Sequence edits in a minibinder against Cas2

The target was a bacterial CRISPR-associated endoribonuclease, Cas2, a protein known for working with Cas1 to add new spacers to CRISPR arrays.

Target sequence: MDVLLTYDIADTSKSGAARLRRLSAVCERYGQRIQFSVFQFRFSPTRLARLISEVEDVIDHQQDSVILYRFPDNIEKFANHLGRPQQKGLGEPWMV

Starting binder, 83 residues: SDTQSSYLEKVEDGISAFLMYIWISADGRQRIFLVATATKNDDGSIDYEIGVVPSGKATERLRRVTKELEEEARRRLRELLNQ

The predicted pose of the binder on its target:
Amino acid sequence: MDVLLTYDIADTSKSGAARLRRLSAVCERYGQRIQFSVFQFRFSPTRLARLISEVEDVIDHQQDSVILYRFPDNIEKFANHLGRPQQKGLGEPWMV
Amino acid sequence: SDTQSSYLEKVEDGISAFLMYIWISADGRQRIFLVATATKNDDGSIDYEIGVVPSGKATERLRRVTKELEEEARRRLRELLNQ
């Protein structure tokens, strides 16, 4: 299943900056960054459950926000790209 | 007491469903994250794909609740697809 994750981490403190780094590292192990606070994934149910477990361990439930969007089909069917093109290296290359 | 939340949805294609469970023990030290999908085949059989991630101390209770959630997930997905 294709998933988009967006986050807003309250990083105005030392603790918040550490959570931001940890969350970014978690997301990079599972998928690919497509914007500063936006990641794209292609998941089995098991990998999605693992990501959710790790995100829940990192975030501050009072200060931080994370949203997961599940897509019924290949996420690229729902994407329109404006401005500077993204670099190749995302889950589905632009030229394939 | 233990807490459990769930999300269950029939997908717009009409032949698949999604389920997520989050279970947290009373002391907050054990958790189970479950994600499952199901798809109904042309012959009426259902294919399940279930991912379960238990966390915390590996006790017999954690193992038992994990198994119970898997069984409940299959039952609810089957019931939804057979409506």

The site on Cas2 was mostly helical, running from P45, T46, L48 and A49 through R50, I52 and S53 to the acidic E54, E56 and D57. Strand residues M1 and R70 and loop residues S44 and P72 completed it. The binder faced this surface with side chains from four strands.

Each design was made by editing the best one so far, the incumbent, and was then compared with it. All structures and outcomes were computed predictions, and none was measured.

Design 1. Versus the starting incumbent, F18->W with E49->V was predicted to bind far worse. The binder's F18, on strand 2, had rested against target M1 and R70, and its E49, on strand 4, against target P45. The edited binder could not be placed reliably on Cas2. The larger indole may have crowded its neighbours, or valine may have fitted poorly against the proline, but the two effects could not be separated.

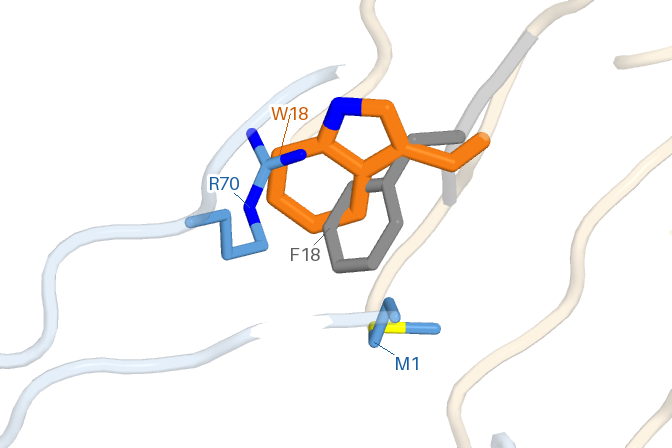
F18->W laid onto the earlier design's pose, with the old side chain gray, the new one orange, and target M1 and R70 blue. Only one of the repeated predictions is pictured each time, with dashes for its possible hydrogen bonds; the discussion ignores those that don't recur across predictions.

Design 2. M20->L and E49->M in the binder gave what was likely a poorer binder than the incumbent. M20, on strand 2, had only grazed target I52, while E49 had leaned on target P45. No trustworthy binding mode emerged, so the new contacts were unknown. Exchanging a charged side chain for a greasy one beside a proline can look attractive, yet in this pairing it brought no predicted benefit.

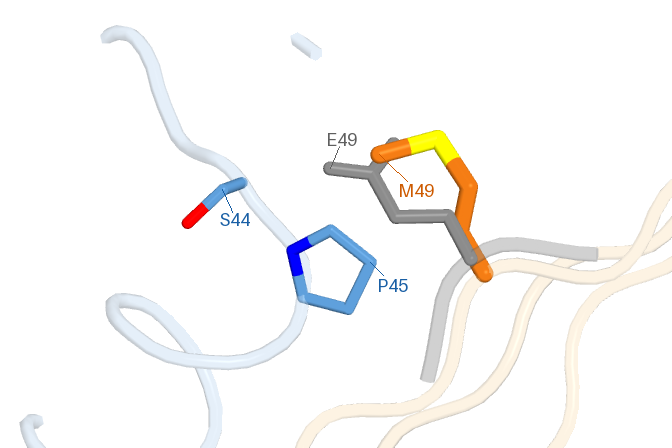
E49->M beside target S44 and P45.

Design 3. When E9->R and V53->L were applied, the modelled hold on the target weakened sharply. The binder's E9, on strand 1, had formed a salt bridge with target R70, and its V53, on strand 4, had sat against target A49 and R50. The new complex was too uncertain to read. Arginine could have been repelled by R70, and leucine could have been too long for the space against the helix.

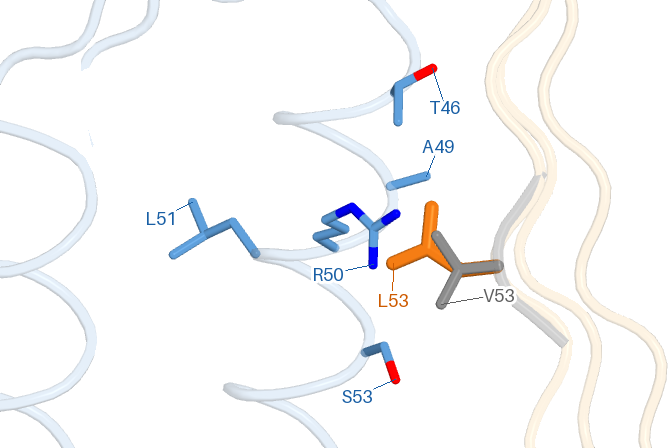
V53->L laid onto the earlier design's pose, with target T46, A49, R50, L51 and S53.

Design 4. For E9->W with F18->Q, the prediction was, in short, far worse. Both edits changed binder residues that had met target R70, one through charge and the other through an aromatic ring that also covered target M1. The binder no longer found a convincing position. A ring added at position 9 apparently could not stand in for what the two original side chains had supplied.

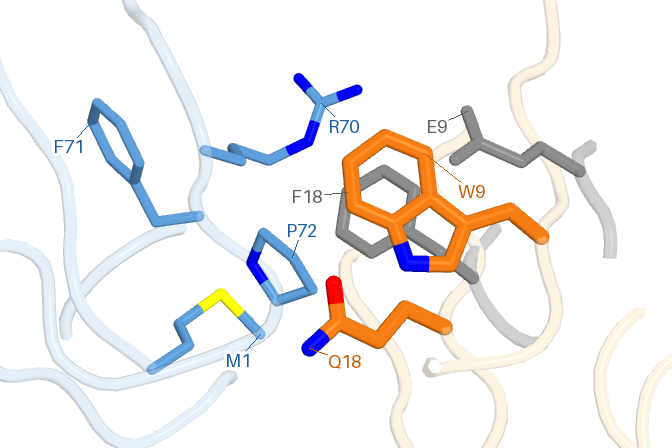
F18->Q and E9->W with target M1, R70, F71 and P72.

Design 5. Against the incumbent, S55->R was predicted to bind better. The serine, on binder strand 4, had made no lasting contact with Cas2. Arginine lay against target S53, hydrogen-bonded to it, including to its backbone, and formed a salt bridge with target D57. Its length and positive charge probably let the binder engage the acidic end of the helix. This design became the incumbent, carrying R55 forward.

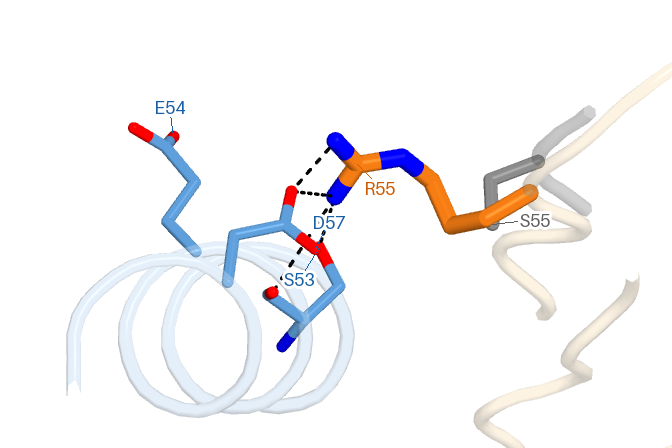
S55->R with target S53, E54 and D57.

Design 6. With E9->F, the design was likely a poorer binder than the incumbent. The glutamate's salt bridge to target R70 gave way to a glancing contact from the phenyl ring. Even a single edit changes several things: this one removed a charge and added hydrophobic bulk. A large ring with so little to lie against may itself have been a liability.

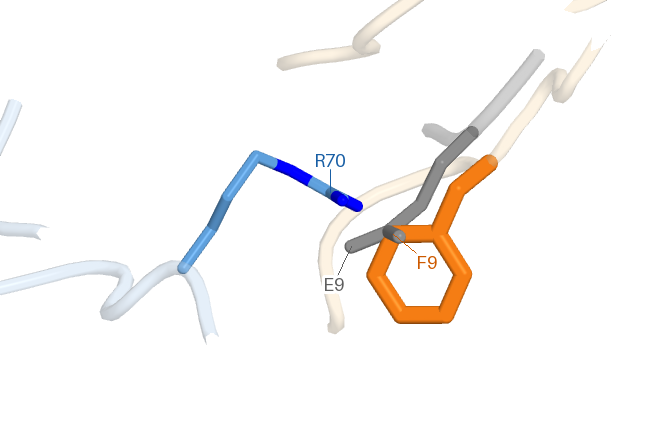
E9->F beside target R70.

Design 7. When R31->L and R55->K were introduced, binding was expected to weaken. The binder's R31, on strand 3, had formed a salt bridge with target E56, whereas leucine made no consistent contact. Lysine at 55 kept the bridge to target D57 but lost the hydrogen bonds and packing at target S53, plausibly because its amine offers less than arginine's broad guanidinium group. Either loss, or both, could have mattered.

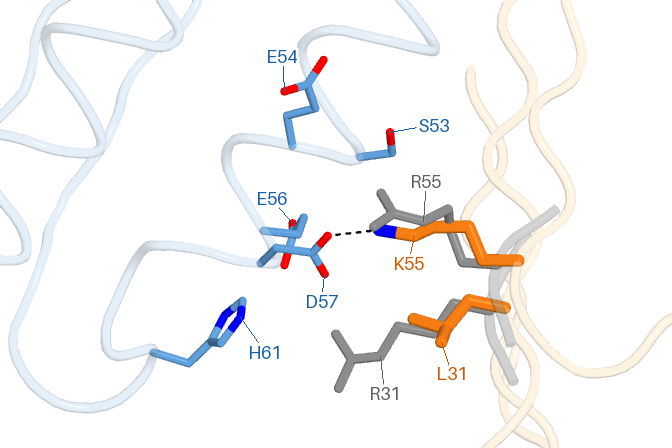
R55->K and R31->L with target S53, E54, E56, D57 and H61.

Design 8. The computed verdict on F33->R with E49->D came to two words: far worse. The binder's F33, on strand 3, had covered target I52, S53 and E56, and E49 had touched target P45. No dependable arrangement was found afterwards. Although arginine might in principle pair with E56, it may have been a poor substitute for a ring over I52, and the shorter aspartate may have fallen short of P45.

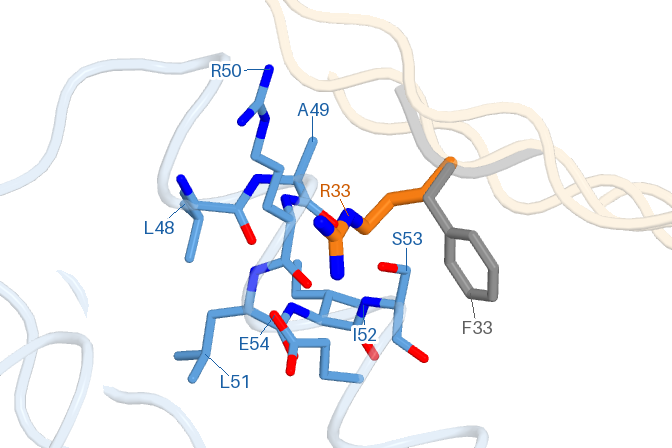
F33->R laid onto the earlier design's pose, with target residues L48 through E54.

Design 9. Compared with the incumbent, F33->D was predicted to bind worse. Aspartate still met target I52 and S53, but where the ring had lain against target E56 there was now a negative charge close to another. Repulsion, together with a smaller nonpolar surface, was the likely cost. A glutamate's carbon chain can support a neutral ring even though its tip disfavours a neighbouring acid.

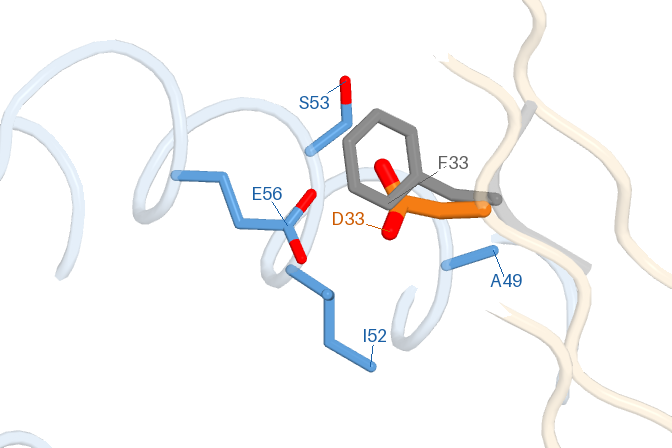
F33->D with target A49, I52, S53 and E56.

Design 10. E9->S left the binder likely on par with the incumbent. Serine only brushed target R70, so the salt bridge disappeared without an evident penalty. This suggested that the bridge was dispensable here, and that phenylalanine in design 6 had suffered more from its bulk or greasiness than from the missing charge. The incumbent stayed, and E9 with it.

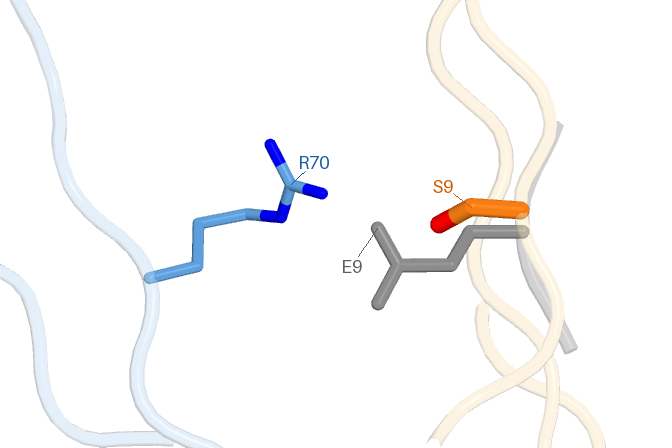
E9->S beside target R70.

Design 11. Once E9->W and V35->W were applied, predicted binding weakened greatly. The binder's V35, on strand 3, had nestled among target P45, L48 and A49, while E9 had paired with target R70. The two proteins now had no well-defined fit. Tryptophan may have been too large for the valine's niche, although a ring at position 9 had already fared badly alone and could have shared the blame.

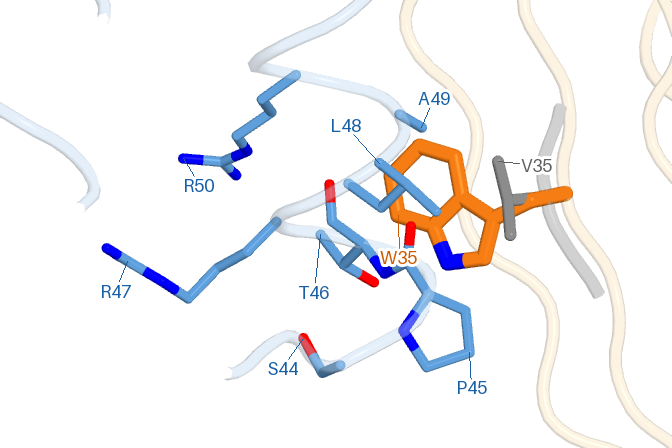
V35->W laid onto the earlier design's pose, with target residues S44 through R50.

Design 12. Summed up briefly, the forecast for G51->V was far worse. This glycine on binder strand 4 had lightly touched target P45, T46 and A49, and with valine there the binder could not be positioned with any certainty. Glycine has no side chain, so it probably left room for the helix to approach the sheet. A residue that makes little contact can still matter for the space it leaves.

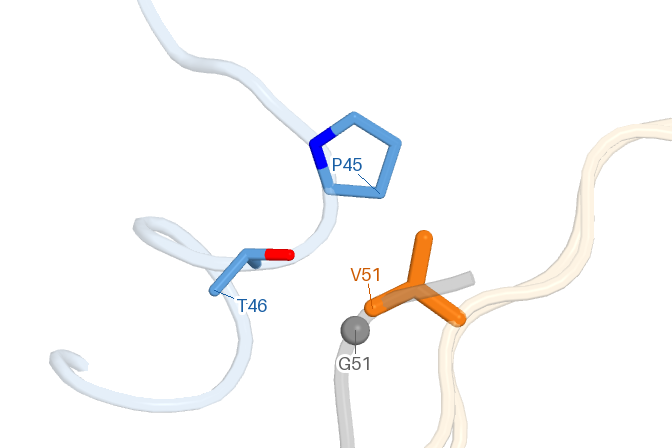
G51->V with target P45 and T46.

Design 13. Versus the incumbent, I50->W with V53->K was computed to bind far worse. On binder strand 4, I50 had skimmed target P45 and T46, and V53 had pressed against target A49 and R50. There was no credible complex from which to read new contacts. Lysine would have brought positive charge near R50, and tryptophan might have disturbed the strand or its approach to the helix, but neither edit was tested alone.

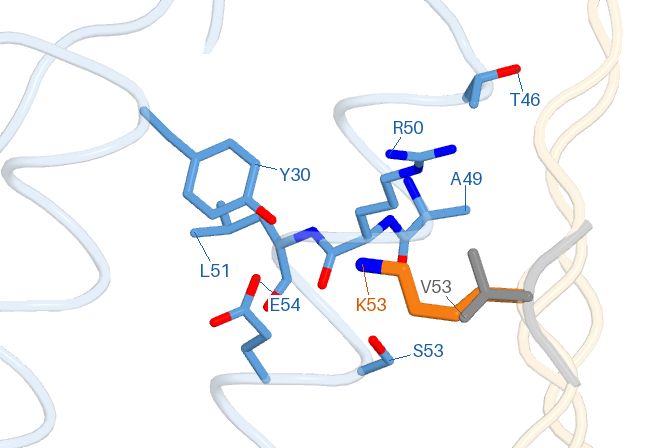
V53->K laid onto the earlier design's pose, with nearby target residues including T46, A49, R50 and S53.

Design 14. Y21->I and F33->Y produced what was likely a better binder than the incumbent. Position 21, on binder strand 2, had no sustained contact with the target before or after. Tyrosine at 33 covered target I52, S53 and E56 just as phenylalanine had. The contacts therefore did not explain the gain, and neither edit could be given the credit. Both were carried forward in the new incumbent.

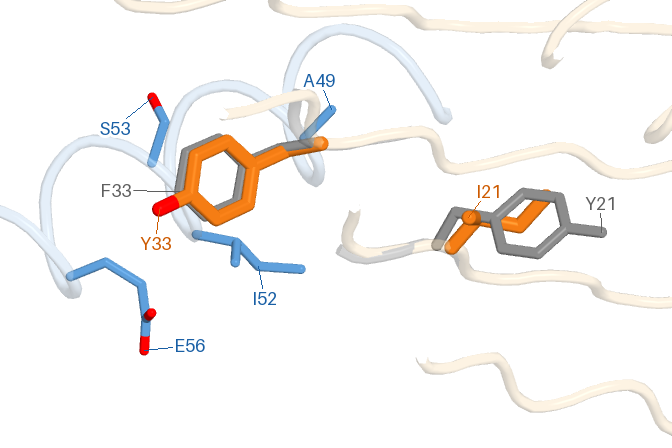
F33->Y and Y21->I with target A49, I52, S53 and E56.

Design 15. When V11->D and E12->P were made in a binder loop, binding was expected to strengthen. V11 had rested on target P72, which E12 had hardly reached. Afterwards D11 formed a salt bridge with target R70 and P12 took over the packing against P72, although binder Y7 lost its contact with R70. The pair seemed to add a charge match while preserving nonpolar contact, and proline may also have stiffened the loop. This design became the incumbent.

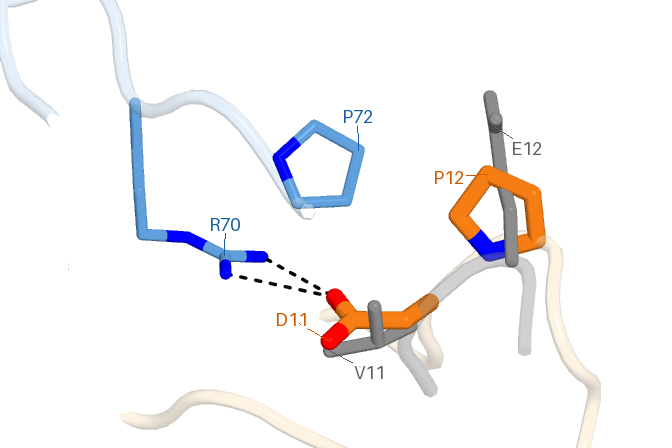
V11->D and E12->P with target R70 and P72.

Design 16. In a word, the prediction for F18->Q alone was worse. In the incumbent, the binder's F18 lay against target M1, L48 and R70. Glutamine kept only a faint contact with R70, and the salt bridge from binder E9 to that arginine was also lost. The ring probably both covered a nonpolar patch and helped hold R70 in place, tasks for which a flexible amide is less suited.

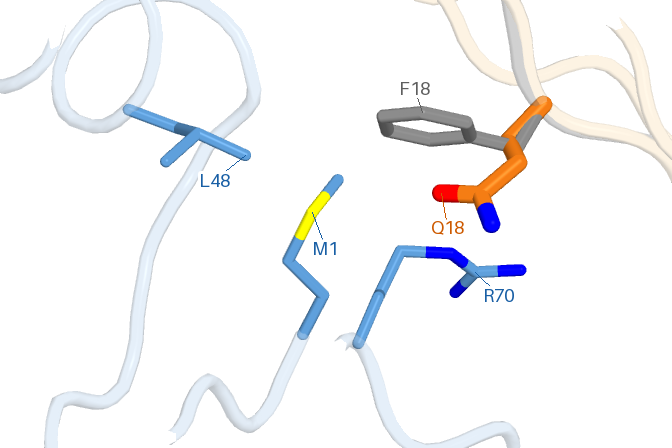
F18->Q with target M1, L48 and R70.

Design 17. Relative to the incumbent, D11->P with F18->Q was predicted to bind far worse. Proline at 11 exchanged the salt bridge with target R70 for packing against target P72, which binder P12 then lost. Glutamine only grazed target M1, R70 and F71, in place of the ring's fuller contact with M1, L48 and R70. The drop exceeded that for F18->Q alone, suggesting that the D11 and P12 arrangement mattered, at least when the ring was absent.

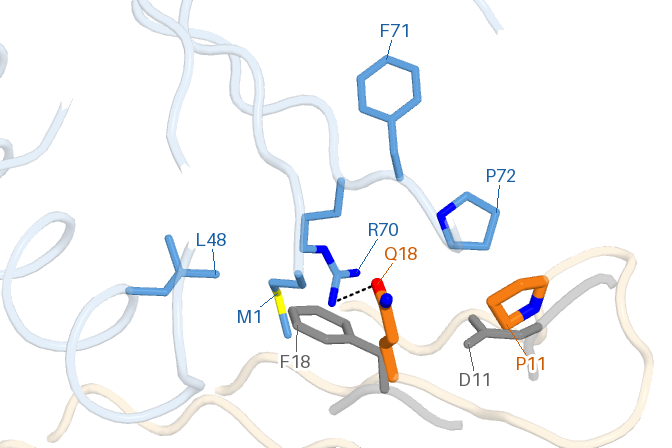
F18->Q and D11->P with target M1, L48, R70, F71 and P72.

Design 18. With V35->A, the binder was likely about as good as the incumbent. Alanine kept the valine's contacts with target P45 and L48 and gave up the one with A49. The position thus seemed to tolerate a smaller nonpolar side chain, perhaps because the remaining packing sufficed. With no predicted gain, V35 was retained.

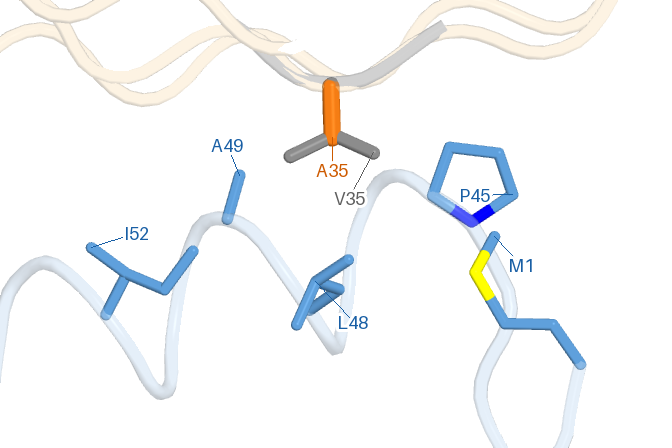
V35->A with target M1, P45, L48, A49 and I52.

Design 19. When V53->W was applied, modelled binding weakened. Tryptophan sat against target A49 and R50 as valine had, so the differences lay elsewhere. Binder Y33 gained a contact with target A49, but binder R55 lost its hydrogen bond to target S53 and its salt bridge with target D57. The bulky ring may have shifted the sheet against the helix at the expense of those polar contacts, and the edit was not kept.

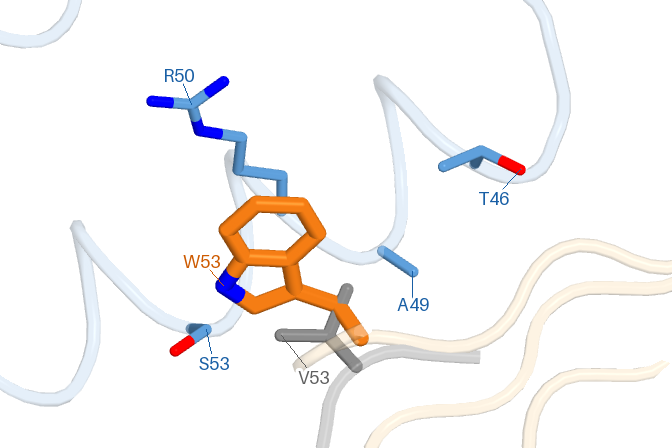
V53->W with target T46, A49, R50 and S53.

The best design overall was design 15, which carried V11->D, E12->P, Y21->I, F33->Y and S55->R. It was predicted to bind far better than the start, and its interface was modelled with confidence.

Final sequence: SDTQSSYLEKDPDGISAFLMIIWISADGRQRIYLVATATKNDDGSIDYEIGVVPRGKATERLRRVTKELEEEARRRLRELLNQ

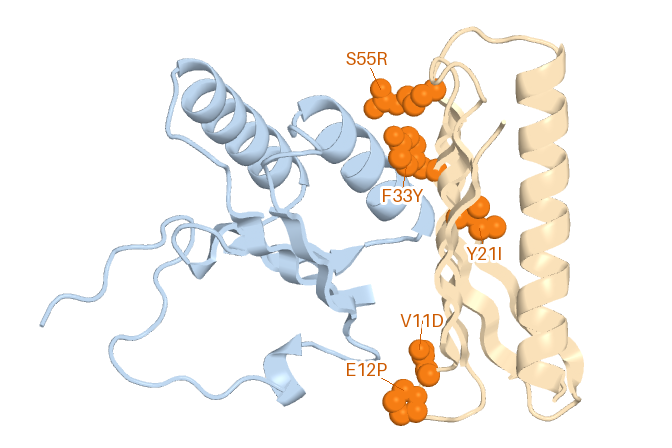
The whole final complex, with the target pale blue, the binder pale orange, and side chains that differ from the start as orange spheres.

Taken together, the predictions favoured a binder with two aromatic side chains on its sheet: phenylalanine at 18 against target M1, L48 and R70, and tyrosine or phenylalanine at 33 against target I52, S53 and E56. Where the sheet met the target helix from P45 to R50, they favoured compact residues, namely glycine at 51, valine or alanine at 35, and valine at 53. Binder E49 remained against target P45, though it was only ever replaced alongside other edits, so its own needs stayed unclear.

At the edges, the predictions favoured complementary charges. Binder R55 engaged target S53 and D57, and binder D11 paired with target R70 while the adjacent P12 met target P72. Binder R31 may have helped by pairing with target E56, whereas position 9 accepted serine about as well as glutamate. The changes to avoid, by these predictions, were added bulk at binder positions 51 and 53 and probably 35, an aromatic ring at 9, an acid at 33, and glutamine in place of the ring at 18.